# Mutating a minibinder against TBC1 domain family member 19

The target is the Rab-GAP TBC domain of human TBC1 domain family member 19.

Target sequence: GSPTALRAELWALILNISSQPEDVLYYEQLKTNVIQHDLLVDSLIYKDVKLTASNDDYYFVFEDYLYQVLLCFSRDTSVLSHFAFNSASPPKSYIRGKLGLEEYAVFYPPNGVIPFHGFSMYVAPLCFLYHEPSKLYQIFREMYVRFFFRLHSISSHPSGIVSLCLLFETLLQTYLPQLFYHLREIGAQPLRISFKWMVRAFSGYLATDQLLLLWDRILGYN

Starting binder: MTLEELDKLVDEAAEGKVHPELVNFRLLKFAAENEMTPEERQIYNFLFFRIQMAGFDSGKDPDEGFDLFLNE

Every structure and binding effect described here is computed, not measured.

## Lys29Ser

Q: What does Lys29Ser do in the binder's second helix?

A: Predicted affinity is about the same, so the starting sequence remains the working design. Neither version can be placed reliably on the target, leaving no contacts to interpret.

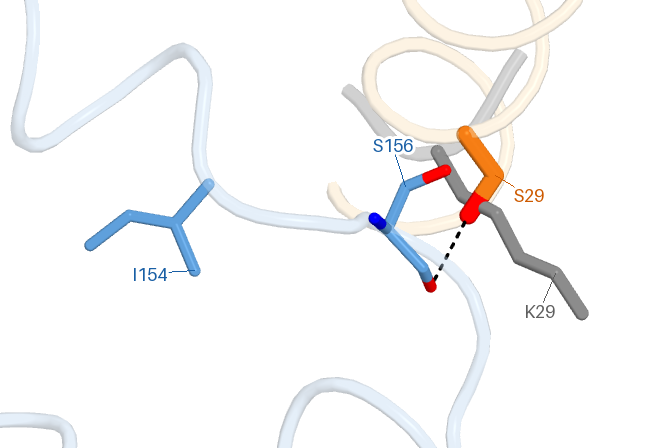
Lys29Ser with target Ile154 and Ser156, showing the old side chain in gray, the new in orange and target residues in blue. The close-ups each come from a single predicted structure, whose polar contacts are dashed; the text goes by what most predictions agree on, which may be fewer bonds.

## Phe46Met, Gln52Trp and Asn71Asp

Q: How do Phe46Met and Gln52Trp in helix 3 combine with Asn71Asp in helix 4?

A: They are predicted to diminish binding and are dropped. With the docking still uncertain, no single mutation can be blamed.

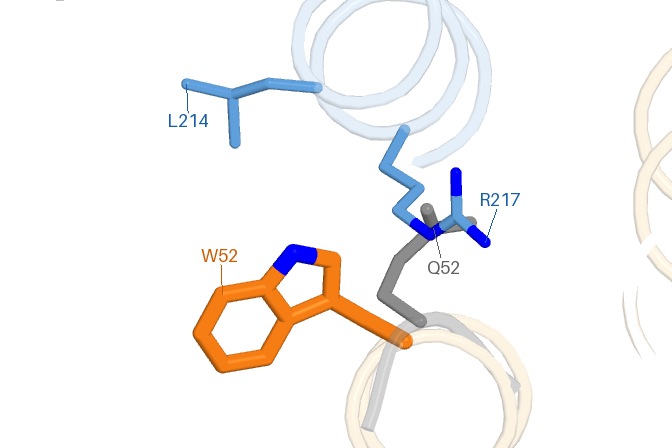
Gln52Trp with target Leu214 and Arg217, the old binder superimposed on the new pose.

## Arg50Leu

Q: What follows when Arg50Leu removes a charge from helix 3?

A: Predicted binding holds level. Leucine rests against target Arg96, whereas the original arginine had no dependable placement, but the mutant is not kept.

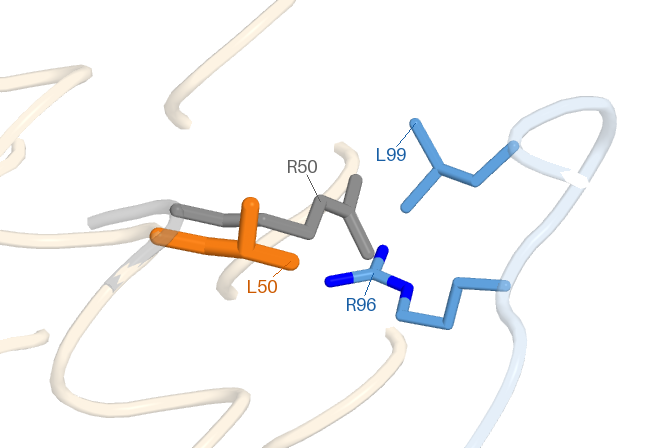
Arg50Leu with target Arg96 and Leu99.

## Gln52Met

Q: How does Gln52Met, exchanging an amide for a nonpolar chain, fare?

A: This mutant is less likely to bind, by the model, and is set aside. Neither pose is trustworthy enough to say why.

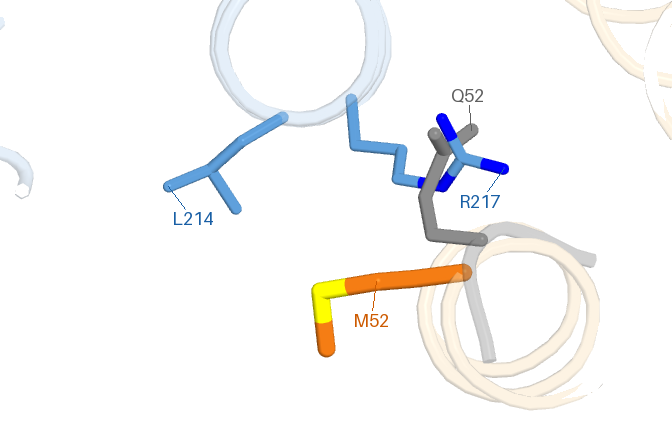
Gln52Met with target Leu214 and Arg217, the old binder overlaid on the new pose.

## Asp63Trp

Q: What if Asp63Trp puts a large aromatic group on helix 4?

A: Predicted affinity is lower, so aspartate stays. There are no reliable contacts to explain the loss.

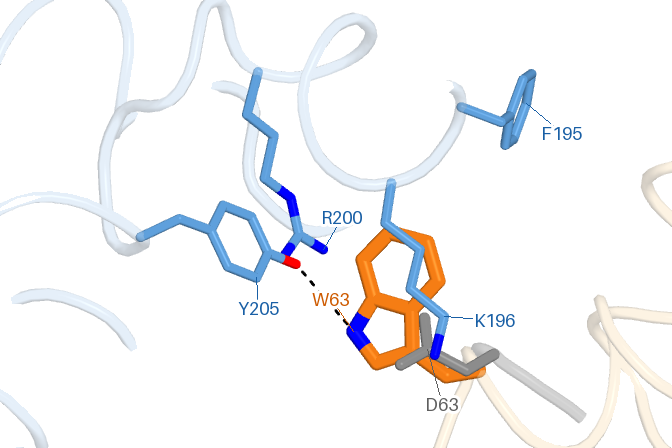
Asp63Trp with target Phe195, Lys196, Arg200 and Tyr205.

## Phe56Tyr

Q: Phe56Tyr adds a hydroxyl to a ring on helix 3. What happens?

A: It is predicted to boost binding, and this mutant becomes the working design. The binder now has a credible placement, with Tyr56 against target Leu44, Lys47, Asp48, Leu51 and His117. It hydrogen-bonds to target Asp48 and to the backbone of Phe116 and His117. The hydroxyl plausibly anchors the ring in a site that is partly greasy and partly polar.

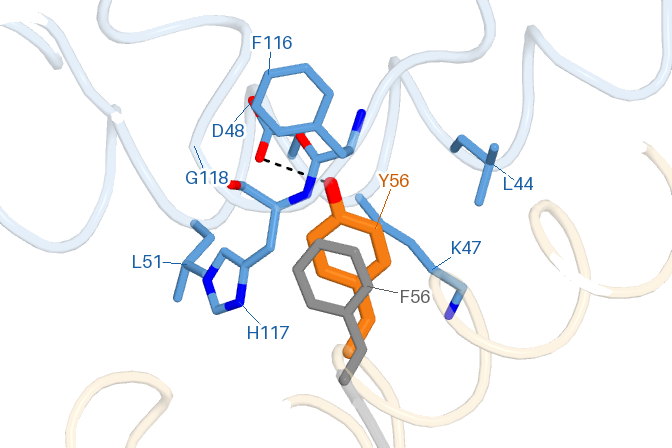
Phe56Tyr amid target Leu44, Lys47, Asp48, Leu51, Phe116 and His117.

## Asn71Asp

Q: What does Asn71Asp do alone, near the binder's C terminus?

A: Predicted affinity hardly moves, and asparagine stays. A hydrogen bond to target Arg192 becomes a salt bridge, but the binder also shifts, gaining contact with target Phe107 while its Phe66 leaves target Phe195. These changes may cancel.

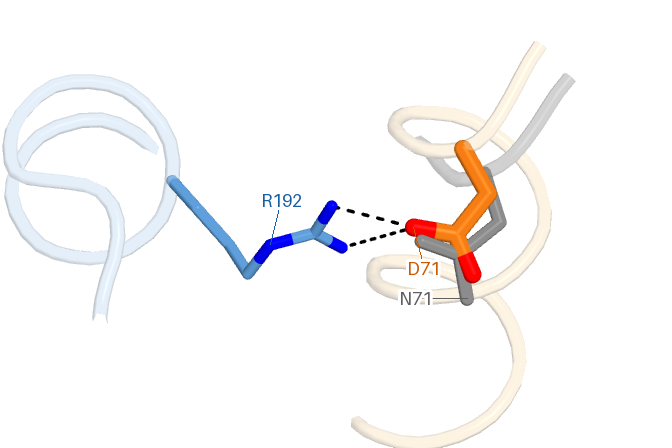
Asn71Asp beside target Arg192.

## Pro62Met

Q: And Pro62Met, in helix 4?

A: The model predicts much the same binding, so the mutation is left behind. Proline lay against target His117; methionine only grazes His117, Val199 and Arg200. The binder repositions, picking up target Ala88 and Ser43 but losing its salt bridge to Lys196.

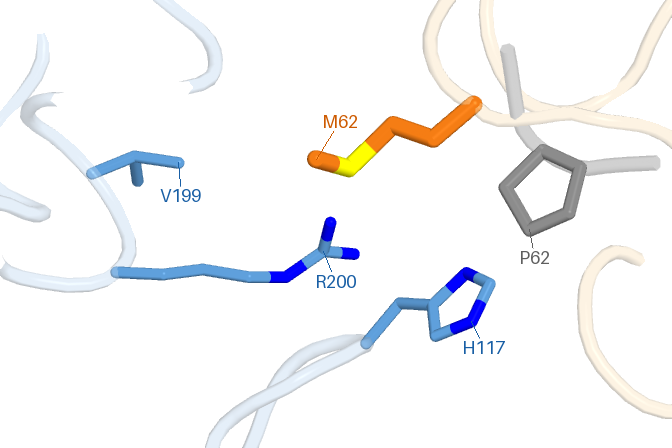
Pro62Met with target His117, Val199 and Arg200.

## Phe46Lys and Tyr56Leu

Q: What comes of replacing two rings on helix 3 through Phe46Lys and Tyr56Leu?

A: Predicted affinity is probably lower, and neither is kept. The pose moves, and binder position 46 trades target Gly97, Lys98 and Val106 for Phe107. Leu56 still meets target Lys47, Asp48 and His117 but lacks tyrosine's hydrogen bonds. That loss is a reasonable suspect, though this pair cannot isolate it.

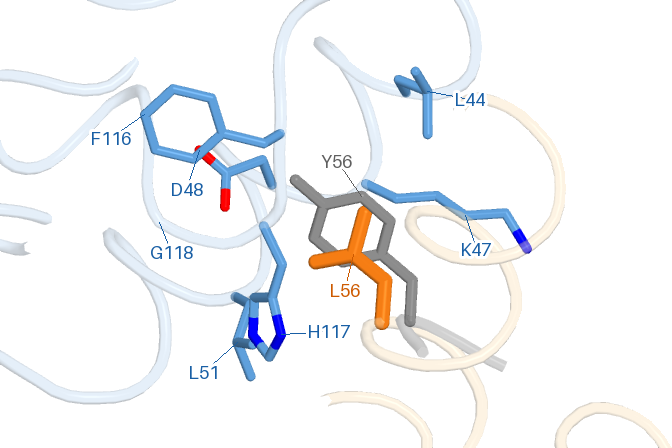
Tyr56Leu amid target Leu44, Lys47, Asp48, Leu51, Phe116 and His117.

## Glu21Trp, Gln42Glu and Phe66Ile

Q: What about Glu21Trp, Gln42Glu and Phe66Ile, in helices 2, 3 and 4 respectively?

A: The mutant is predicted to bind more tightly, and all three carry forward. Trp21 leans on target His117, where glutamate had no lasting partner. Position 42 stays peripheral, brushing target Ser89 instead of Val106 and Phe107, and Ile66 preserves the packing on target Phe195 and Lys196. Elsewhere, binder Lys29 and Phe49 reach target Ile154 and Val41. The new aromatic contact may help, but credit belongs to the group.

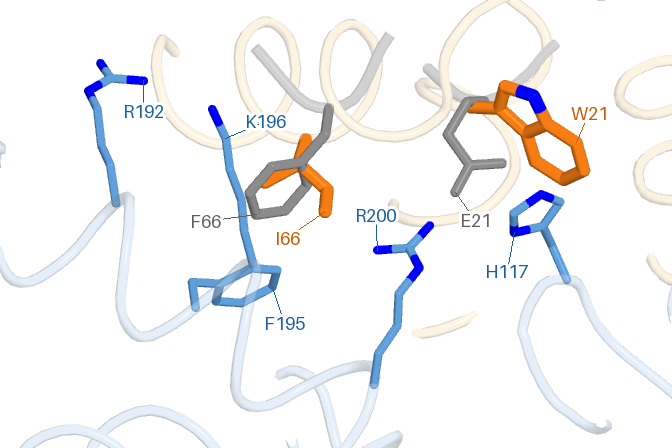
Phe66Ile and Glu21Trp with target His117, Arg192, Phe195, Lys196 and Arg200.

## Met53Asn

Q: How does helix 3 take the shorter, polar side chain of Met53Asn?

A: Predicted binding is essentially unchanged, and methionine stays. Packing against target Leu44 and Lys47 gives way to a hydrogen bond with Lys47, apparently an even trade.

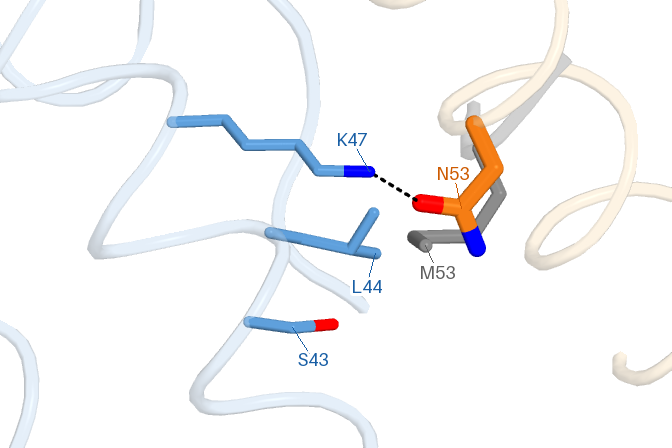
Met53Asn with target Ser43, Leu44 and Lys47.

## Phe46Leu, Met53Glu and Leu70Trp

Q: Suppose Phe46Leu and Met53Glu in helix 3 join Leu70Trp in helix 4. What then?

A: Modelled affinity is similar, so the working design stands. Leu46 keeps target Phe107, while Glu53 only skims target Leu44 and Lys47, which methionine pressed against. Trp70 retains target Arg192 and Phe195, adding Leu191 and a hydrogen bond to Gln189. Its wider reach may be offset by looser packing elsewhere.

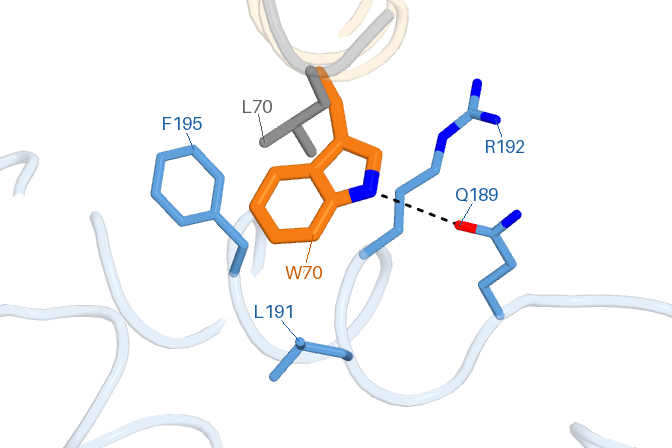
Leu70Trp with target Gln189, Leu191, Arg192 and Phe195.

## Pro62Gln

Q: What does an amide do in helix 4, through Pro62Gln?

A: Predicted affinity is higher, and Gln62 joins the working design. It keeps proline's contact with target His117 and adds a hydrogen bond to Arg200. Since methionine brought no gain here, the benefit probably comes from offering arginine an acceptor rather than from simply removing proline.

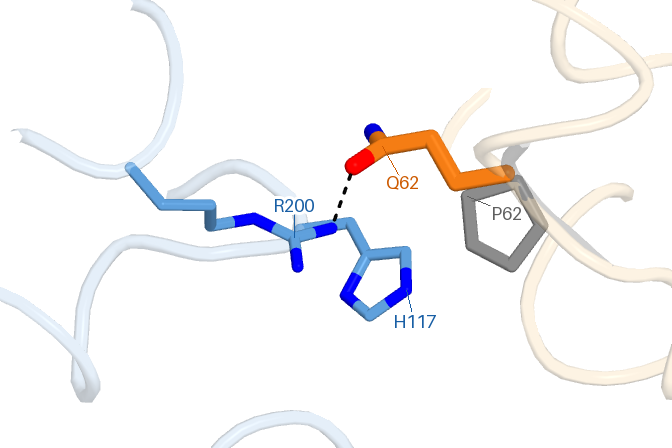
Pro62Gln with target His117 and Arg200.

## Asn45Pro and Phe46Lys

Q: How do the helix 3 neighbors Asn45Pro and Phe46Lys fare together?

A: The mutant is more likely to bind, by the model, and both are kept. Asn45 touched target Tyr108 and Ile114; Pro45 sits against Phe107 and Tyr108. Lys46 maintains the contact with target Phe107, which binder Phe49 now joins. Proline often packs well on aromatic rings, which may matter here, but neither mutation is tested alone.

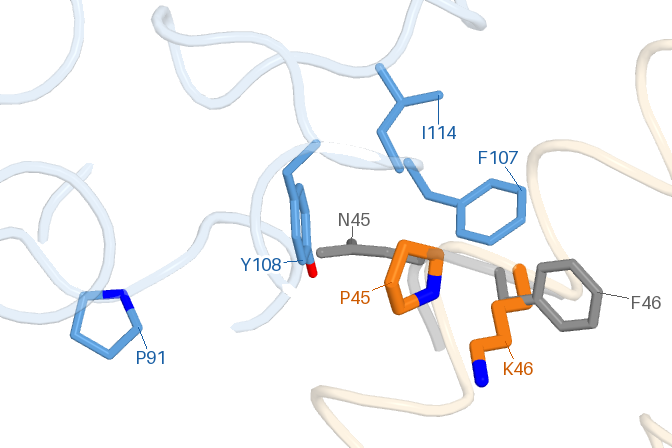
Asn45Pro and Phe46Lys with target Pro91, Phe107, Tyr108 and Ile114.

## Glu33Tyr and Gln62Asn

Q: What results from Glu33Tyr in helix 2 with Gln62Asn in helix 4?

A: Expected binding is about equal, and neither is adopted. Glutamate had only glancing contact with target Ile154 and Ser155; tyrosine lies on Ser155 and hydrogen-bonds to Ser156. Asn62 preserves glutamine's interactions with target His117 and Arg200. Lost packing on target Val41 and Leu51 may balance the gains.

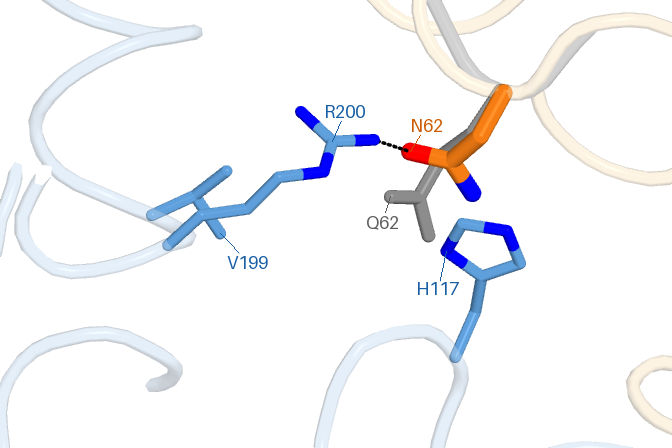
Gln62Asn with target His117, Val199 and Arg200.

## Asp67Glu

Q: Asp67Glu lengthens an acid on helix 4. What is the effect?

A: There is little change in predicted affinity, so aspartate remains. Glutamate keeps the salt bridge to target Lys196 but gives up the links to Arg192. New contacts with target Pro91, Tyr94 and Tyr104 elsewhere may compensate.

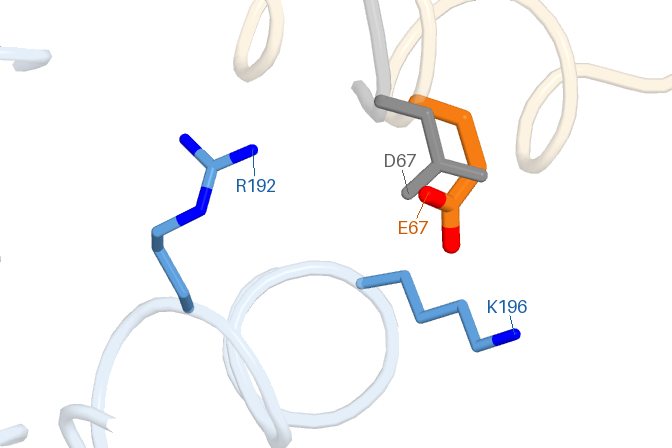
Asp67Glu with target Arg192 and Lys196.

## Asn71Leu

Q: What if Asn71Leu makes the end of helix 4 more hydrophobic?

A: The mutant is predicted to bind about as well, and is not retained. The hydrogen bond to target Arg192 disappears and leucine finds no stable partner. Together with Asn71Asp, this suggests that position 71 contributes little.

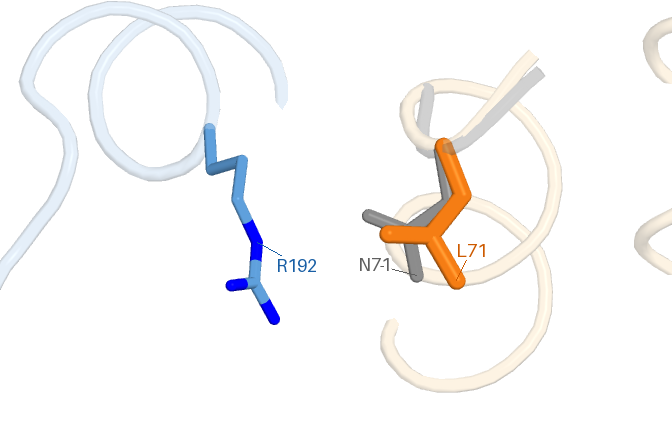
Asn71Leu with target Arg192.

## Ala31Met and Asp57Tyr

Q: How do the larger side chains of Ala31Met in helix 2 and Asp57Tyr in helix 3 fare?

A: This mutant is predicted to bind more weakly and is discarded. Ala31 nestled against target Ala88, with a backbone hydrogen bond to Ser87; methionine meets Pro90 instead. Tyr57 touches target Lys47 but cannot replace aspartate's salt bridge. Either loss could be responsible.

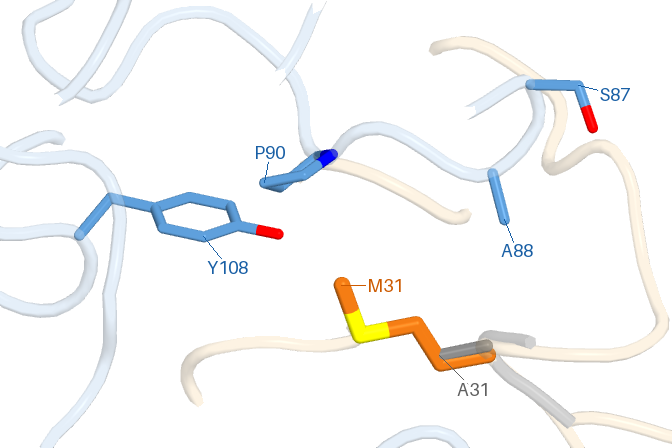
Ala31Met with target Ser87, Ala88, Pro90 and Tyr108.

## What this target wants from a binder

The best design carries Glu21Trp, Gln42Glu, Asn45Pro, Phe46Lys, Phe56Tyr, Pro62Gln and Phe66Ile, and its predicted affinity is far higher than the starting binder's.

Final binder: MTLEELDKLVDEAAEGKVHPWLVNFRLLKFAAENEMTPEEREIYPKLFFRIQMAGYDSGKDQDEGIDLFLNE

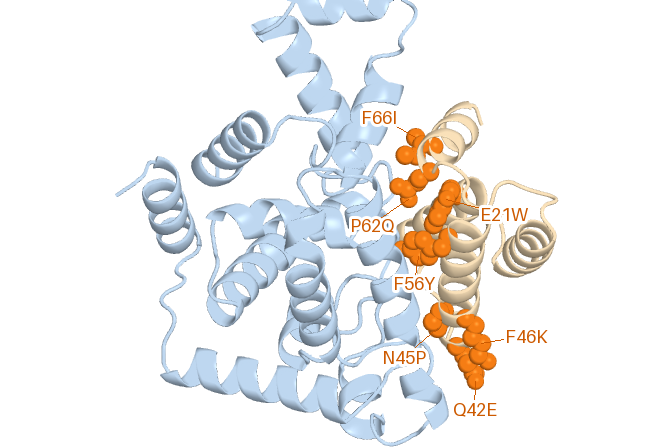
The whole final complex, with the target pale blue, the binder pale orange and side chains that differ from the start as orange spheres.

The predictions most clearly favor side chains that both pack and hydrogen-bond: tyrosine at binder position 56, facing target Asp48 and His117, and an amide at 62, facing target Arg200.

Around these, the favored design supplies nonpolar surface. Binder Trp21 covers target His117; Pro45, Phe48 and Phe49 meet the target's Phe107, Tyr108, Phe116 and Leu44; and Phe25, Ile66 and Leu70 gather on target Phe195. Acids at binder positions 57 and 67 pair with target Lys47 and Lys196. The individual worth of these contacts is less certain, and positions 53 and 71 tolerate the substitutions tried.

The predictions discourage enlarging Ala31 while removing the acid at 57, and probably also leucine at 56, though that was tried only in a pair. Gln52Met and Asp63Trp are disfavored in the starting binder, and both original residues hydrogen-bond to the target in the final model, so keeping them polar looks prudent.